# Mutating an antibody Fv against a RelE/ParE family toxin

The target is a type II toxin-antitoxin system RelE/ParE family toxin from Pseudomonadota.

Target sequence: MRIEWSDEAQLDLVDIQSWIEQSNPRAAETLRAAIASGVGRLSQAPHAFPQGRVVGTREYVVHPNYILIYSIDATVVTVLRLLHARRQYP

Starting Fv, numbered sequentially along each chain: VH: EVQLVESGGGLVQPGGSLRLSCAASGFTIRNYYMHWVRQAPGKGLEWVASIDIDLGLISYADSVKGRFTISADTSKNTAYLQMNSLRAEDTAVYYCARGNDTSYYSGKAMAYWGQGTLVTVSS VL: DIQMTQSPSSLSASVGDRVTITCRASQSIRSYLAWYQQKPGKAPKLLIYSASSLQSGVPSRFSGSRSGTDFTLTISSLQPEDFATYYCQQGFRAPLTFGQGTKVEIK

Computed backbone of the complex, before any changes:
């Protein structure tokens, strides 16, 4: 299935990457690779992960500290948010 | 040596289509942001679109959303810009650019640029 | 969207002069600001990234600084090859945006 990123999820990615890269560029690179791997899994098996706390969404723990929030529509998987695991959500 | 070579520009009538190519060498386009930036004659730089292939992250300027499609073919190490429903205001030199090495996590500074290809949209 | 307001739009200077160009972001972009040089008929060339980091191969007379949302490119002693148009660009988030440019001309 095709992957899209919401505007809000793109901002989440930039915010997380910018904070980590300033102090630990290696950790930022590792997280980027984990997210890329997770997006690949969503493309192949979008229904494999639990339904989320918000109706119509699913949640994928892409890294011990980070969760992708996504939705599935017809032919598209939309990444809605990328959140730190301890962050209050919704 | 990092090199980017654009091709596919030309003269086209309003409402027409063109496909631009950006052939990359000296690096693999996979894990890098690839960008298209345009410059109308005598004007400044305007960002058009970006792609990160592995993240599936694609973004467009509002002025081109729904008309332009950025894509890439990793087997050919080439990025593309499909331009549909062209308008006179799309007339510009189109550059492809690659982001910084591994610092695309922190920003999208464009370290490497091609020579540009001219697109002219005229009746 | 993040607007980049660049000033001045043009300036005249002599070889050896200290030249300062400023760029203001409409909201925080942290340090994700790049400076480019462009000569007529050529592609832009990256000078500075991350507000103050000098790109490899760029002469040390070029420097960048940040104060909040205000960013400055400085050429400490202008050389003949520095007559060009300069652009700032924010790389913090899409849509990526450029300043309108500053043309540096021979006095």
């Amino acid at each position: 299935m095709r992957i899209e990123w919401s505007d809000e999820a793109q901002l989440d990615l930039v915010d997380i990457q910018s904070w980590i890269e300033q102090s630990n560029p290696r950790a930022a690179e590792t997280l980027r690779a984990a997210i890329a791997s997770g997006v690949g899994r969503l493309s192949q098996a979008p229904h494999a992960f639990p339904q989320g706390r918000v109706v119509g969404t699913r949640e994928y723990v892409v890294h011990p500290n980070y969760i992708l929030i996504y939705s599935i529509d017809a032919t598209v998987v939309t990444v809605l948010r990328l959140l730190h695991a301890r962050r209050q959500y919704p | 040596e990092v090199q980017l070579v654009e091709s596919g520009g030309g003269l086209v009538q309003p409402g027409g289509s063109l496909r631009l190519s950006c052939a990359a060498s000296g690096f693999t386009i996979r894990n890098y942001y690839m960008h298209w930036v345009r410059q109308a004659p005598g004007k400044g730089l305007e960002w058009v679109a970006s792609i990160d292939i592995d993240l599936g992250l694609i973004s467009y300027a509002d002025s081109v959303k729904g008309r332009f499609t950025i894509s890439a073919d990793t087997s050919k190490n080439t990025a593309y810009l499909q331009m549909n429903s062209l308008r006179a205001e799309d007339t510009a030199v189109y550059y492809c650019a690659r982001g910084n090495d591994t610092s695309y996590y922190s920003g999208k500074a464009m370290a490497y640029w091609g020579q540009g290809t001219l697109v002219t949209v005229s009746s | 969207d993040i607007q980049m307001t660049q000033s001045p739009s043009s300036l005249s200077a002599s070889v050896g002069d200290r030249v300062t160009i400023t760029c203001r972001a409409s909201q925080s972009i942290r340090s994700y600001l790049a400076w480019y040089q462009q000569k007529p008929g050529k592609a832009p060339k990256l000078l500075i990234y991350s507000a103050s980091s000098l790109q490899s191969g760029v002469p040390s007379r070029f420097s960048g600084s940040r104060s909040g949302t205000d960013f400055t490119l400085t050429i400490s002693s202008l050389q003949p090859e520095d007559f060009a148009t300069y652009y700032c660009q924010q790389g913090f988030r899409a849509p990526l945006t450029f300043g309108q440019g500053t043309k540096v001309e021979i006095k």

Every structure and binding outcome here was predicted, and none was measured.

## VH Y105T + VL F92L + VL R93T

This mutant ranked about level with the starting Fv, which remained the working design. In CDR-H3, VH Tyr105 had only grazed target Ser18 and Glu21, whereas threonine packed against Ser18 and made a backbone hydrogen bond to Glu21. In CDR-L3, VL Leu92 lay against target Leu11, where phenylalanine had covered Val14, and VL Tyr32 picked up Val14. VL Thr93 kept arginine's contact with Leu11.

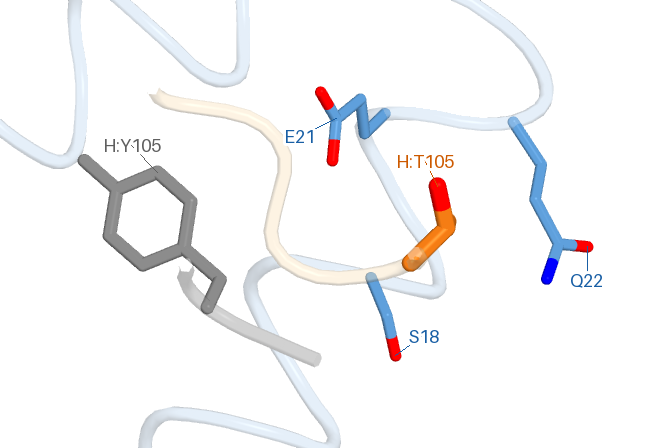
VH Y105T near target Ser18, Glu21 and Gln22, with the old side chain gray, the new one orange and target residues blue. In every panel, a dashed line is a polar contact in that particular model; the description keeps to bonds found in a majority of the models.

## VH D54R + VH Y105N

Predicted binding was essentially unchanged, and neither mutation was kept. VH Asp54 in CDR-H2 had been at the fringe of the interface. Arginine packed against target Ala36 but brought a positive charge close to Arg32, while VH Asn105 made a backbone hydrogen bond to target Glu21. Repulsion may have offset the new contacts.

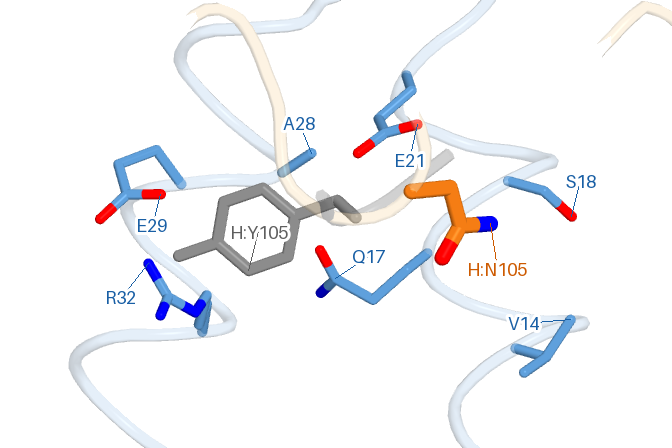
VH Y105N with target residues including Ser18, Glu21 and Arg32.

## VH L55N

The modelled interaction became far weaker, with no reliable pose. VH Leu55 in CDR-H2 had nestled among target Trp5, Arg32, Ile35 and Ala36 and made a backbone hydrogen bond to Trp5. Asparagine is similar in size but polar, so this largely hydrophobic site probably needs a nonpolar occupant.

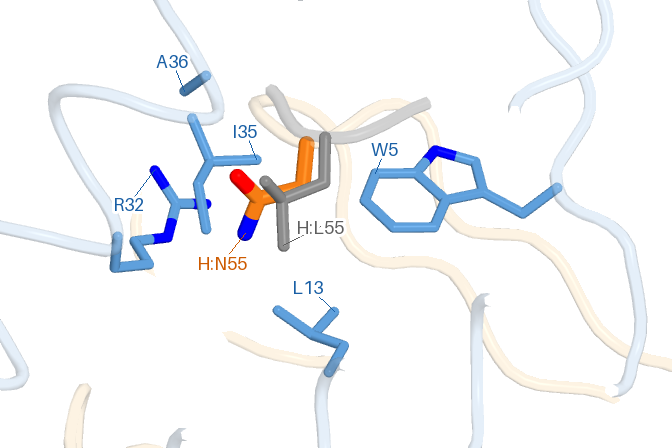
VH L55N overlaid on the earlier pose, near target Trp5, Ile35 and Ala36.

## VH D54W

This mutant underperformed badly in silico and could not be placed with confidence. VH Asp54 had only brushed target Arg32, Ala36 and Val39, so lost contacts explain little. A large, rigid ring may fit poorly beside this helix, where flexible arginine had been accommodated.

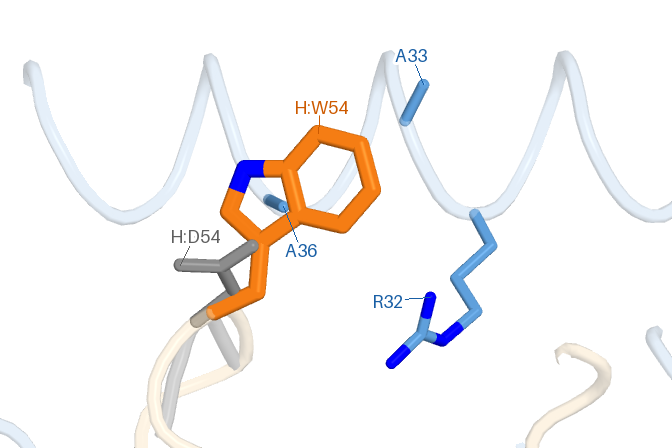
VH D54W beside target Arg32, Ala33 and Ala36.

## VH D54F + VH Y105K

The pair ranked far worse, and its pose was uncertain. Both original residues had touched the target only lightly. The tryptophan result makes another aromatic ring at VH 54 the likelier cause, although the lysine was not tested separately.

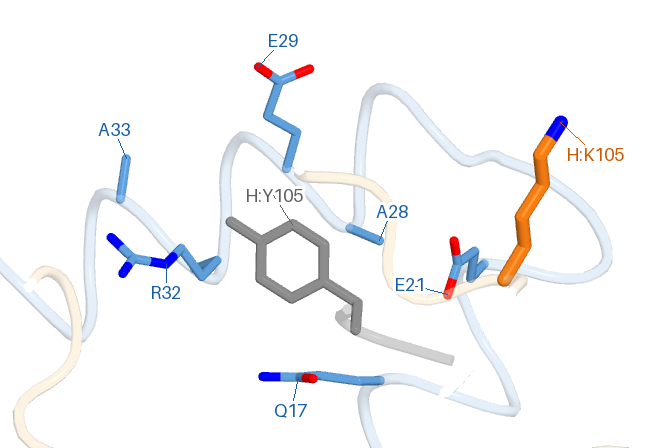
VH Y105K overlaid on the earlier pose, near target Gln17, Glu21 and Arg32.

## VH D52N + VH L57F + VH S106A

Predicted binding was much weaker, and no dependable pose emerged. VH Asp52 had formed a salt bridge with target Arg32, VH Leu57 had packed against target Trp5 and Gln10, and VH Ser106 had hydrogen-bonded to target Glu21. The mutations removed a charge, enlarged a packing residue and deleted a hydroxyl, and any of these could have mattered.

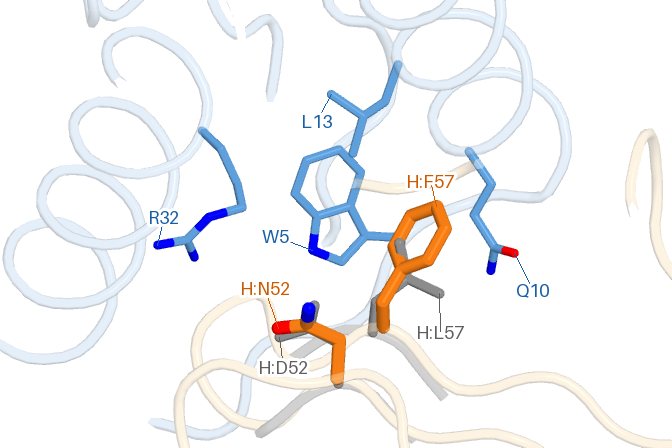
VH L57F + VH D52N with target Trp5, Gln10, Leu13 and Arg32.

## VH S103N + VH Y105E

This mutant ranked worse and lacked a trustworthy pose. Both original CDR-H3 residues had lain at the edge of target Glu21. Glutamate at VH 105 might repel that carboxylate, but its effect cannot be separated from the asparagine's.

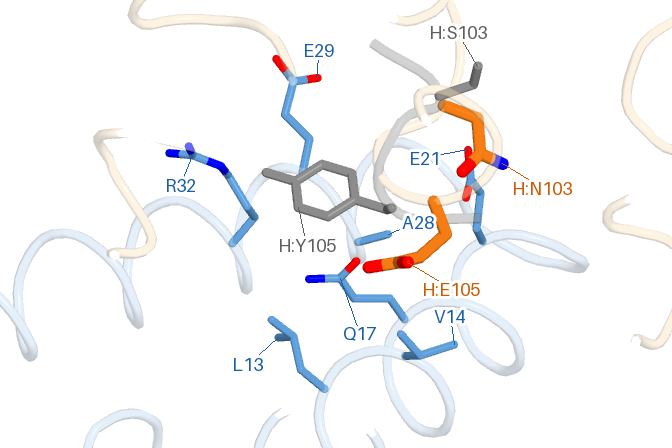
VH Y105E + VH S103N overlaid on the earlier pose, near target Gln17, Glu21 and Arg32.

## VL F92S

The modelled interaction weakened sharply, leaving the pose unresolved. VL Phe92 had covered target Val14, a nonpolar residue on a helix. Leucine had been tolerated here alongside other mutations, which suggests that serine is too small and polar to cover this patch.

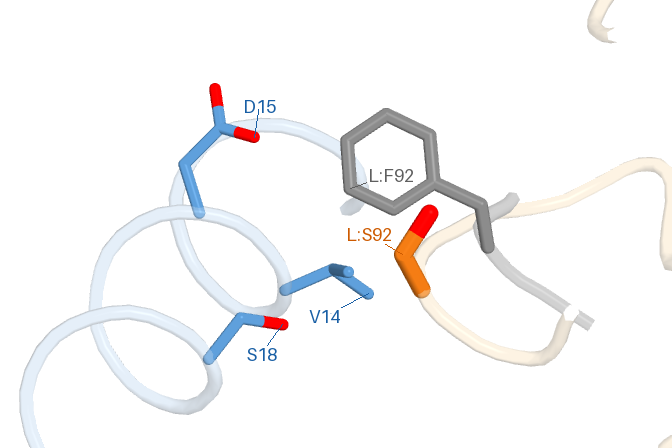
VL F92S near target Val14, Asp15 and Ser18.

## VH L55D + VH S103A + VL F92N

In silico, this mutant fell far below the working design and found no convincing pose. It put polar residues at two sites that had already proved sensitive: VH 55, against target Trp5 and Ile35, and VL 92, against target Val14. These probably outweighed the loss of VH Ser103, which had scarcely reached target Glu21.

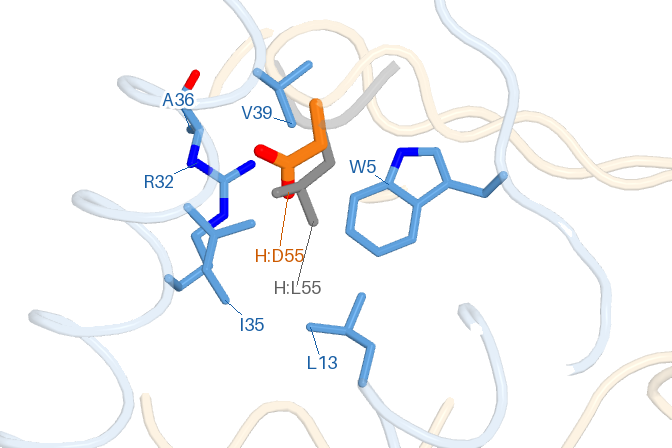
VH L55D overlaid on the earlier pose, near target Trp5, Ile35 and Ala36.

## VH G56R + VH L57A + VH Y104H

Predicted binding was weaker, and the placement was unreliable. VH Gly56 had skimmed target Ile3 and Trp5, and VH Tyr104 had skimmed target Gln17 and Arg32. Only VH Leu57 had packed firmly, against target Trp5 and Gln10, so shortening it is a plausible but unproven cause.

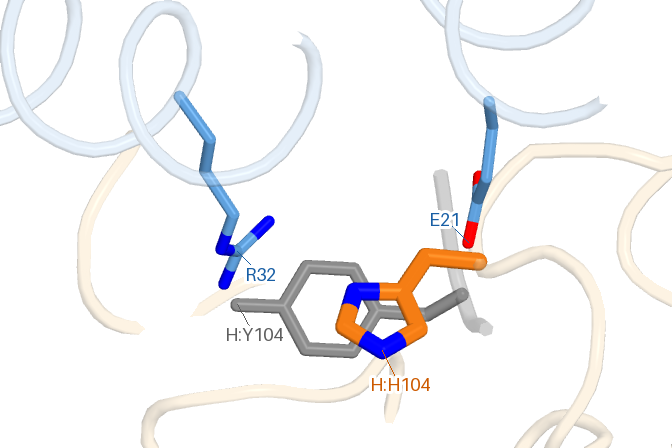
VH Y104H with target Glu21 and Arg32.

## VH L57N + VH I58V

This pair ranked far worse, without a credible pose. VH I58V was a conservative change at a residue that hardly met target Gln10. The larger chemical change was at VH 57, where an amide probably could not replace leucine's packing against target Trp5.

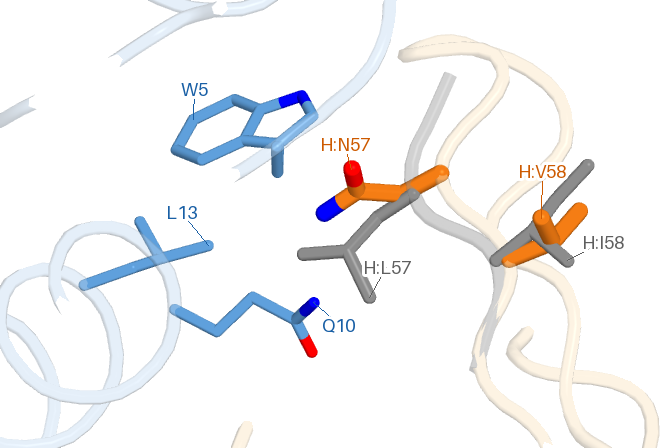
VH L57N + VH I58V overlaid on the earlier pose, near target Trp5, Gln10 and Leu13.

## VH N31L + VH G56W + VL F92Y

This mutant outperformed the starting Fv in silico and became the working design. Where glycine had offered almost nothing, VH Trp56 spanned target Ile3 on a strand and Val39 and Ser43 on a helix. VH Leu31 in CDR-H1 just reached target Arg32, whereas asparagine had made no steady contact.

VL Tyr92 packed against target Leu11, VL Tyr32 gained Val14, and VL Arg30 lost its hydrogen bond to target Ser18. Added nonpolar packing may explain the gain, but no single mutation can be credited.

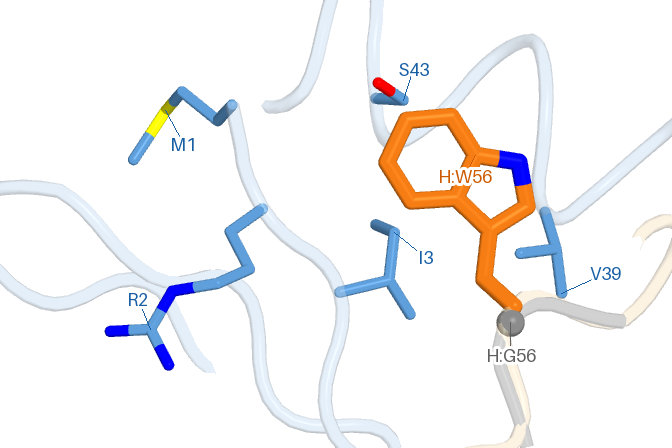
VH G56W with target residues including Ile3, Val39 and Ser43.

## VH L55Q + VH L57G + VL Y32G

The modelled interaction was far weaker than the new working design's, and its geometry was uncertain. Both leucines that had packed against target Trp5 were gone, as was the CDR-L1 tyrosine that had covered target Val14 and hydrogen-bonded to Ser18. Stripping so much packing from both chains probably left too little to anchor the Fv.

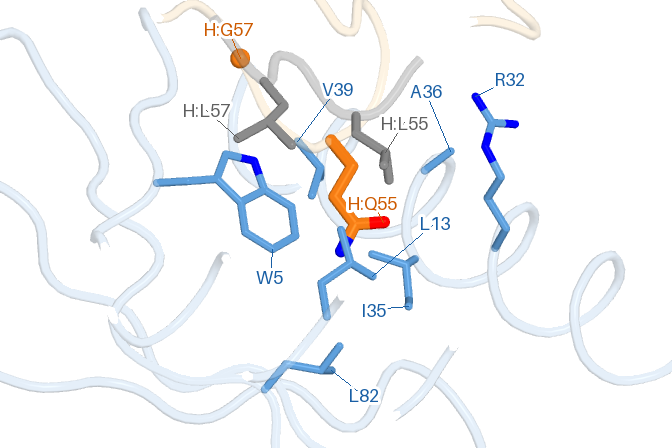
VH L55Q + VH L57G overlaid on the earlier pose, near target Trp5, Ile35 and Ala36.

## VH W56T

The ranking hardly moved, and tryptophan stayed in the working design. Threonine kept the contact with target Ile3 but lost Val39 and Ser43. The pose shifted, and VH Ser106 gained a backbone hydrogen bond to target Glu21, perhaps compensating. The large ring was therefore not essential to the predicted binding.

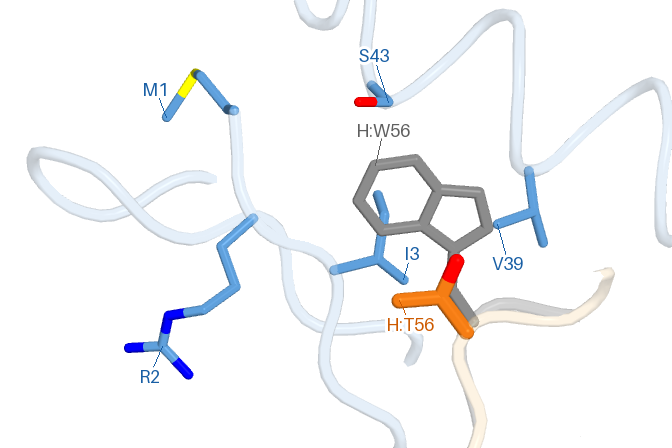
VH W56T with target residues including Ile3, Val39 and Ser43.

## VH L31F + VH Y105K

This pair performed much like the working design in silico and was not adopted. VH Phe31 remained as marginal to target Arg32 as leucine had been. VH Lys105 kept tyrosine's packing against target Ser18 and added a backbone hydrogen bond to it. Tolerance of lysine here further implicated the phenylalanine in the earlier VH D54F + VH Y105K mutant, although the background differed.

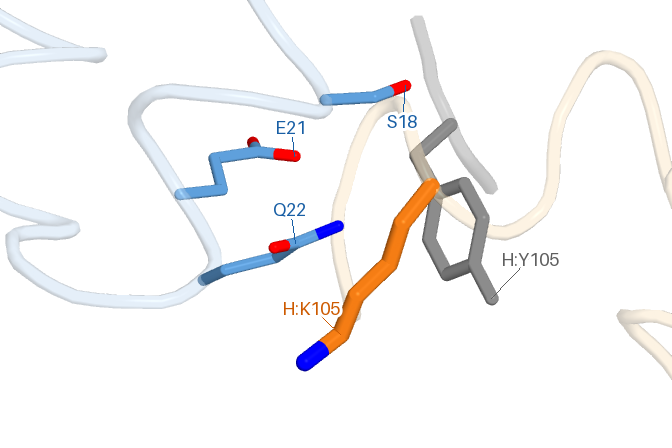
VH Y105K beside target Ser18, Glu21 and Gln22.

## VH R30L + VH L57N + VL Y32R

Predicted binding dropped steeply, and no pose could be trusted. VH Arg30 had been peripheral to target Arg32, but the other mutations put an amide in place of the leucine against target Trp5 and a charge in place of the tyrosine over Val14. Either could have disrupted nonpolar packing.

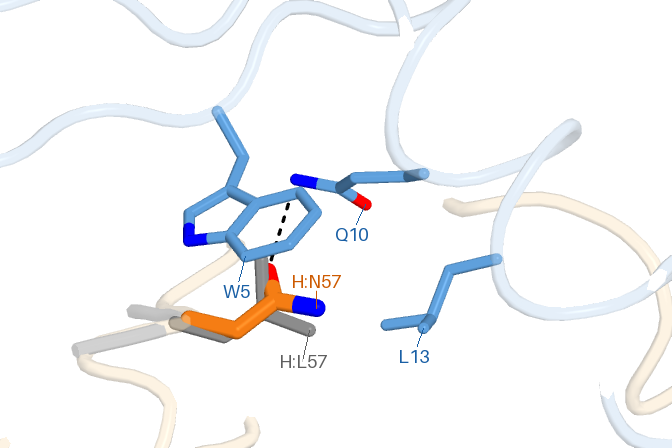
VH L57N near target Trp5, Gln10 and Leu13.

## VL Y32M

The modelled interaction grew stronger, and this mutation was carried forward. Methionine kept tyrosine's packing against target Val14 but gave up the hydrogen bond to Ser18, while VH Tyr105 gained a backbone hydrogen bond to target Glu21. The tyrosine hydroxyl was evidently dispensable, and a flexible nonpolar side chain may have let the neighbouring loops settle better against the helix.

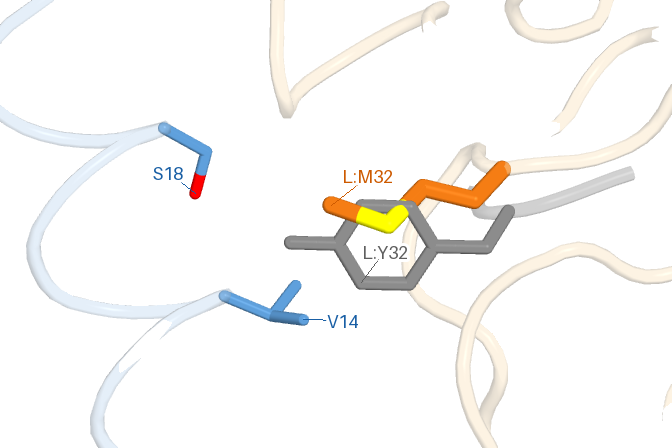
VL Y32M beside target Val14 and Ser18.

## VH Y105H + VL Y92F

This mutant ranked better and replaced the working design. VH His105 retained the Ser18 packing and the backbone hydrogen bond to Glu21, and also packed against target Glu21 and Gln22. Restoring VL Phe92 kept target Leu11 and Val14 covered but removed a hydrogen bond that tyrosine had by then formed with Asp15.

Elsewhere, VH Thr102 and VH Ser103 engaged target Glu21, and VH Trp56 reached target Arg2. VH Leu55 lost its packing against target Trp5, as did VL Arg93 against Leu11. A closer fit of CDR-H3 may explain the gain, though the two mutations were not separated.

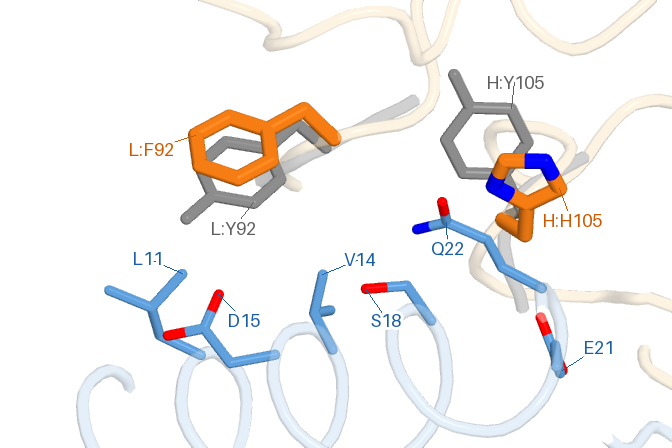
VH Y105H + VL Y92F with target residues including Leu11, Val14, Glu21 and Gln22.

## What the predictions favor against this toxin

The best design carried VH N31L + VH G56W + VH Y105H + VL Y32M. It ranked far better than the starting Fv, and its interface was predicted with confidence.

Final Fv: VH: EVQLVESGGGLVQPGGSLRLSCAASGFTIRLYYMHWVRQAPGKGLEWVASIDIDLWLISYADSVKGRFTISADTSKNTAYLQMNSLRAEDTAVYYCARGNDTSYHSGKAMAYWGQGTLVTVSS VL: DIQMTQSPSSLSASVGDRVTITCRASQSIRSMLAWYQQKPGKAPKLLIYSASSLQSGVPSRFSGSRSGTDFTLTISSLQPEDFATYYCQQGFRAPLTFGQGTKVEIK

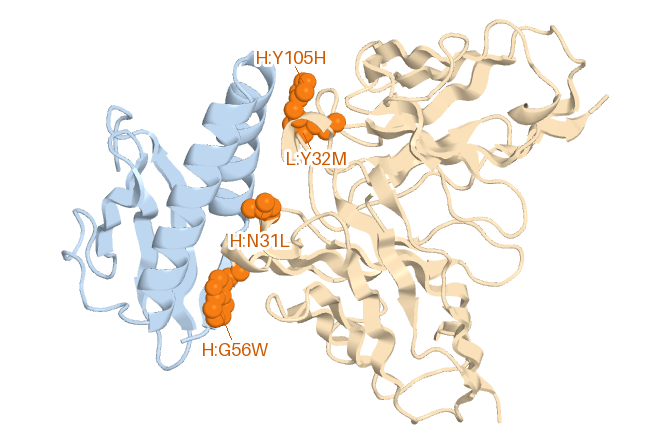
The final complex, with the target pale blue, the Fv pale orange and side chains that differ from the start as orange spheres.

The predictions favor nonpolar side chains at two patches. In CDR-H2, VH Leu55 packed against target Ile35 and Ala36, with a backbone hydrogen bond to Trp5, and VH Leu57 lay against target Trp5 and Gln10. Every mutant that replaced either leucine ranked lower, although only VH 55 was tested alone. Tryptophan or threonine served at VH 56, against target Ile3. At the other patch, VL Phe92 covered target Leu11 and Val14, assisted at Val14 by VL Met32, the only mutation that improved the ranking on its own.

Polar contacts bordered these patches. Salt bridges joined VH Asp52 to target Arg32 and VL Arg30 to target Asp15 in both the starting and final designs, though neither was tested in isolation. CDR-H3 gathered around target Glu21 through backbone hydrogen bonds, with VH Tyr104 lying along the helix. VH 105 accepted varied side chains, with histidine in the best design.

The predictions disfavor polar replacements at VH 55, small polar residues at VL 92 and aromatic rings at VH 54. On weaker evidence from combined mutations, they also argue against changing VH Leu57, placing glycine or arginine at VL 32, or putting an acidic residue at VH 105.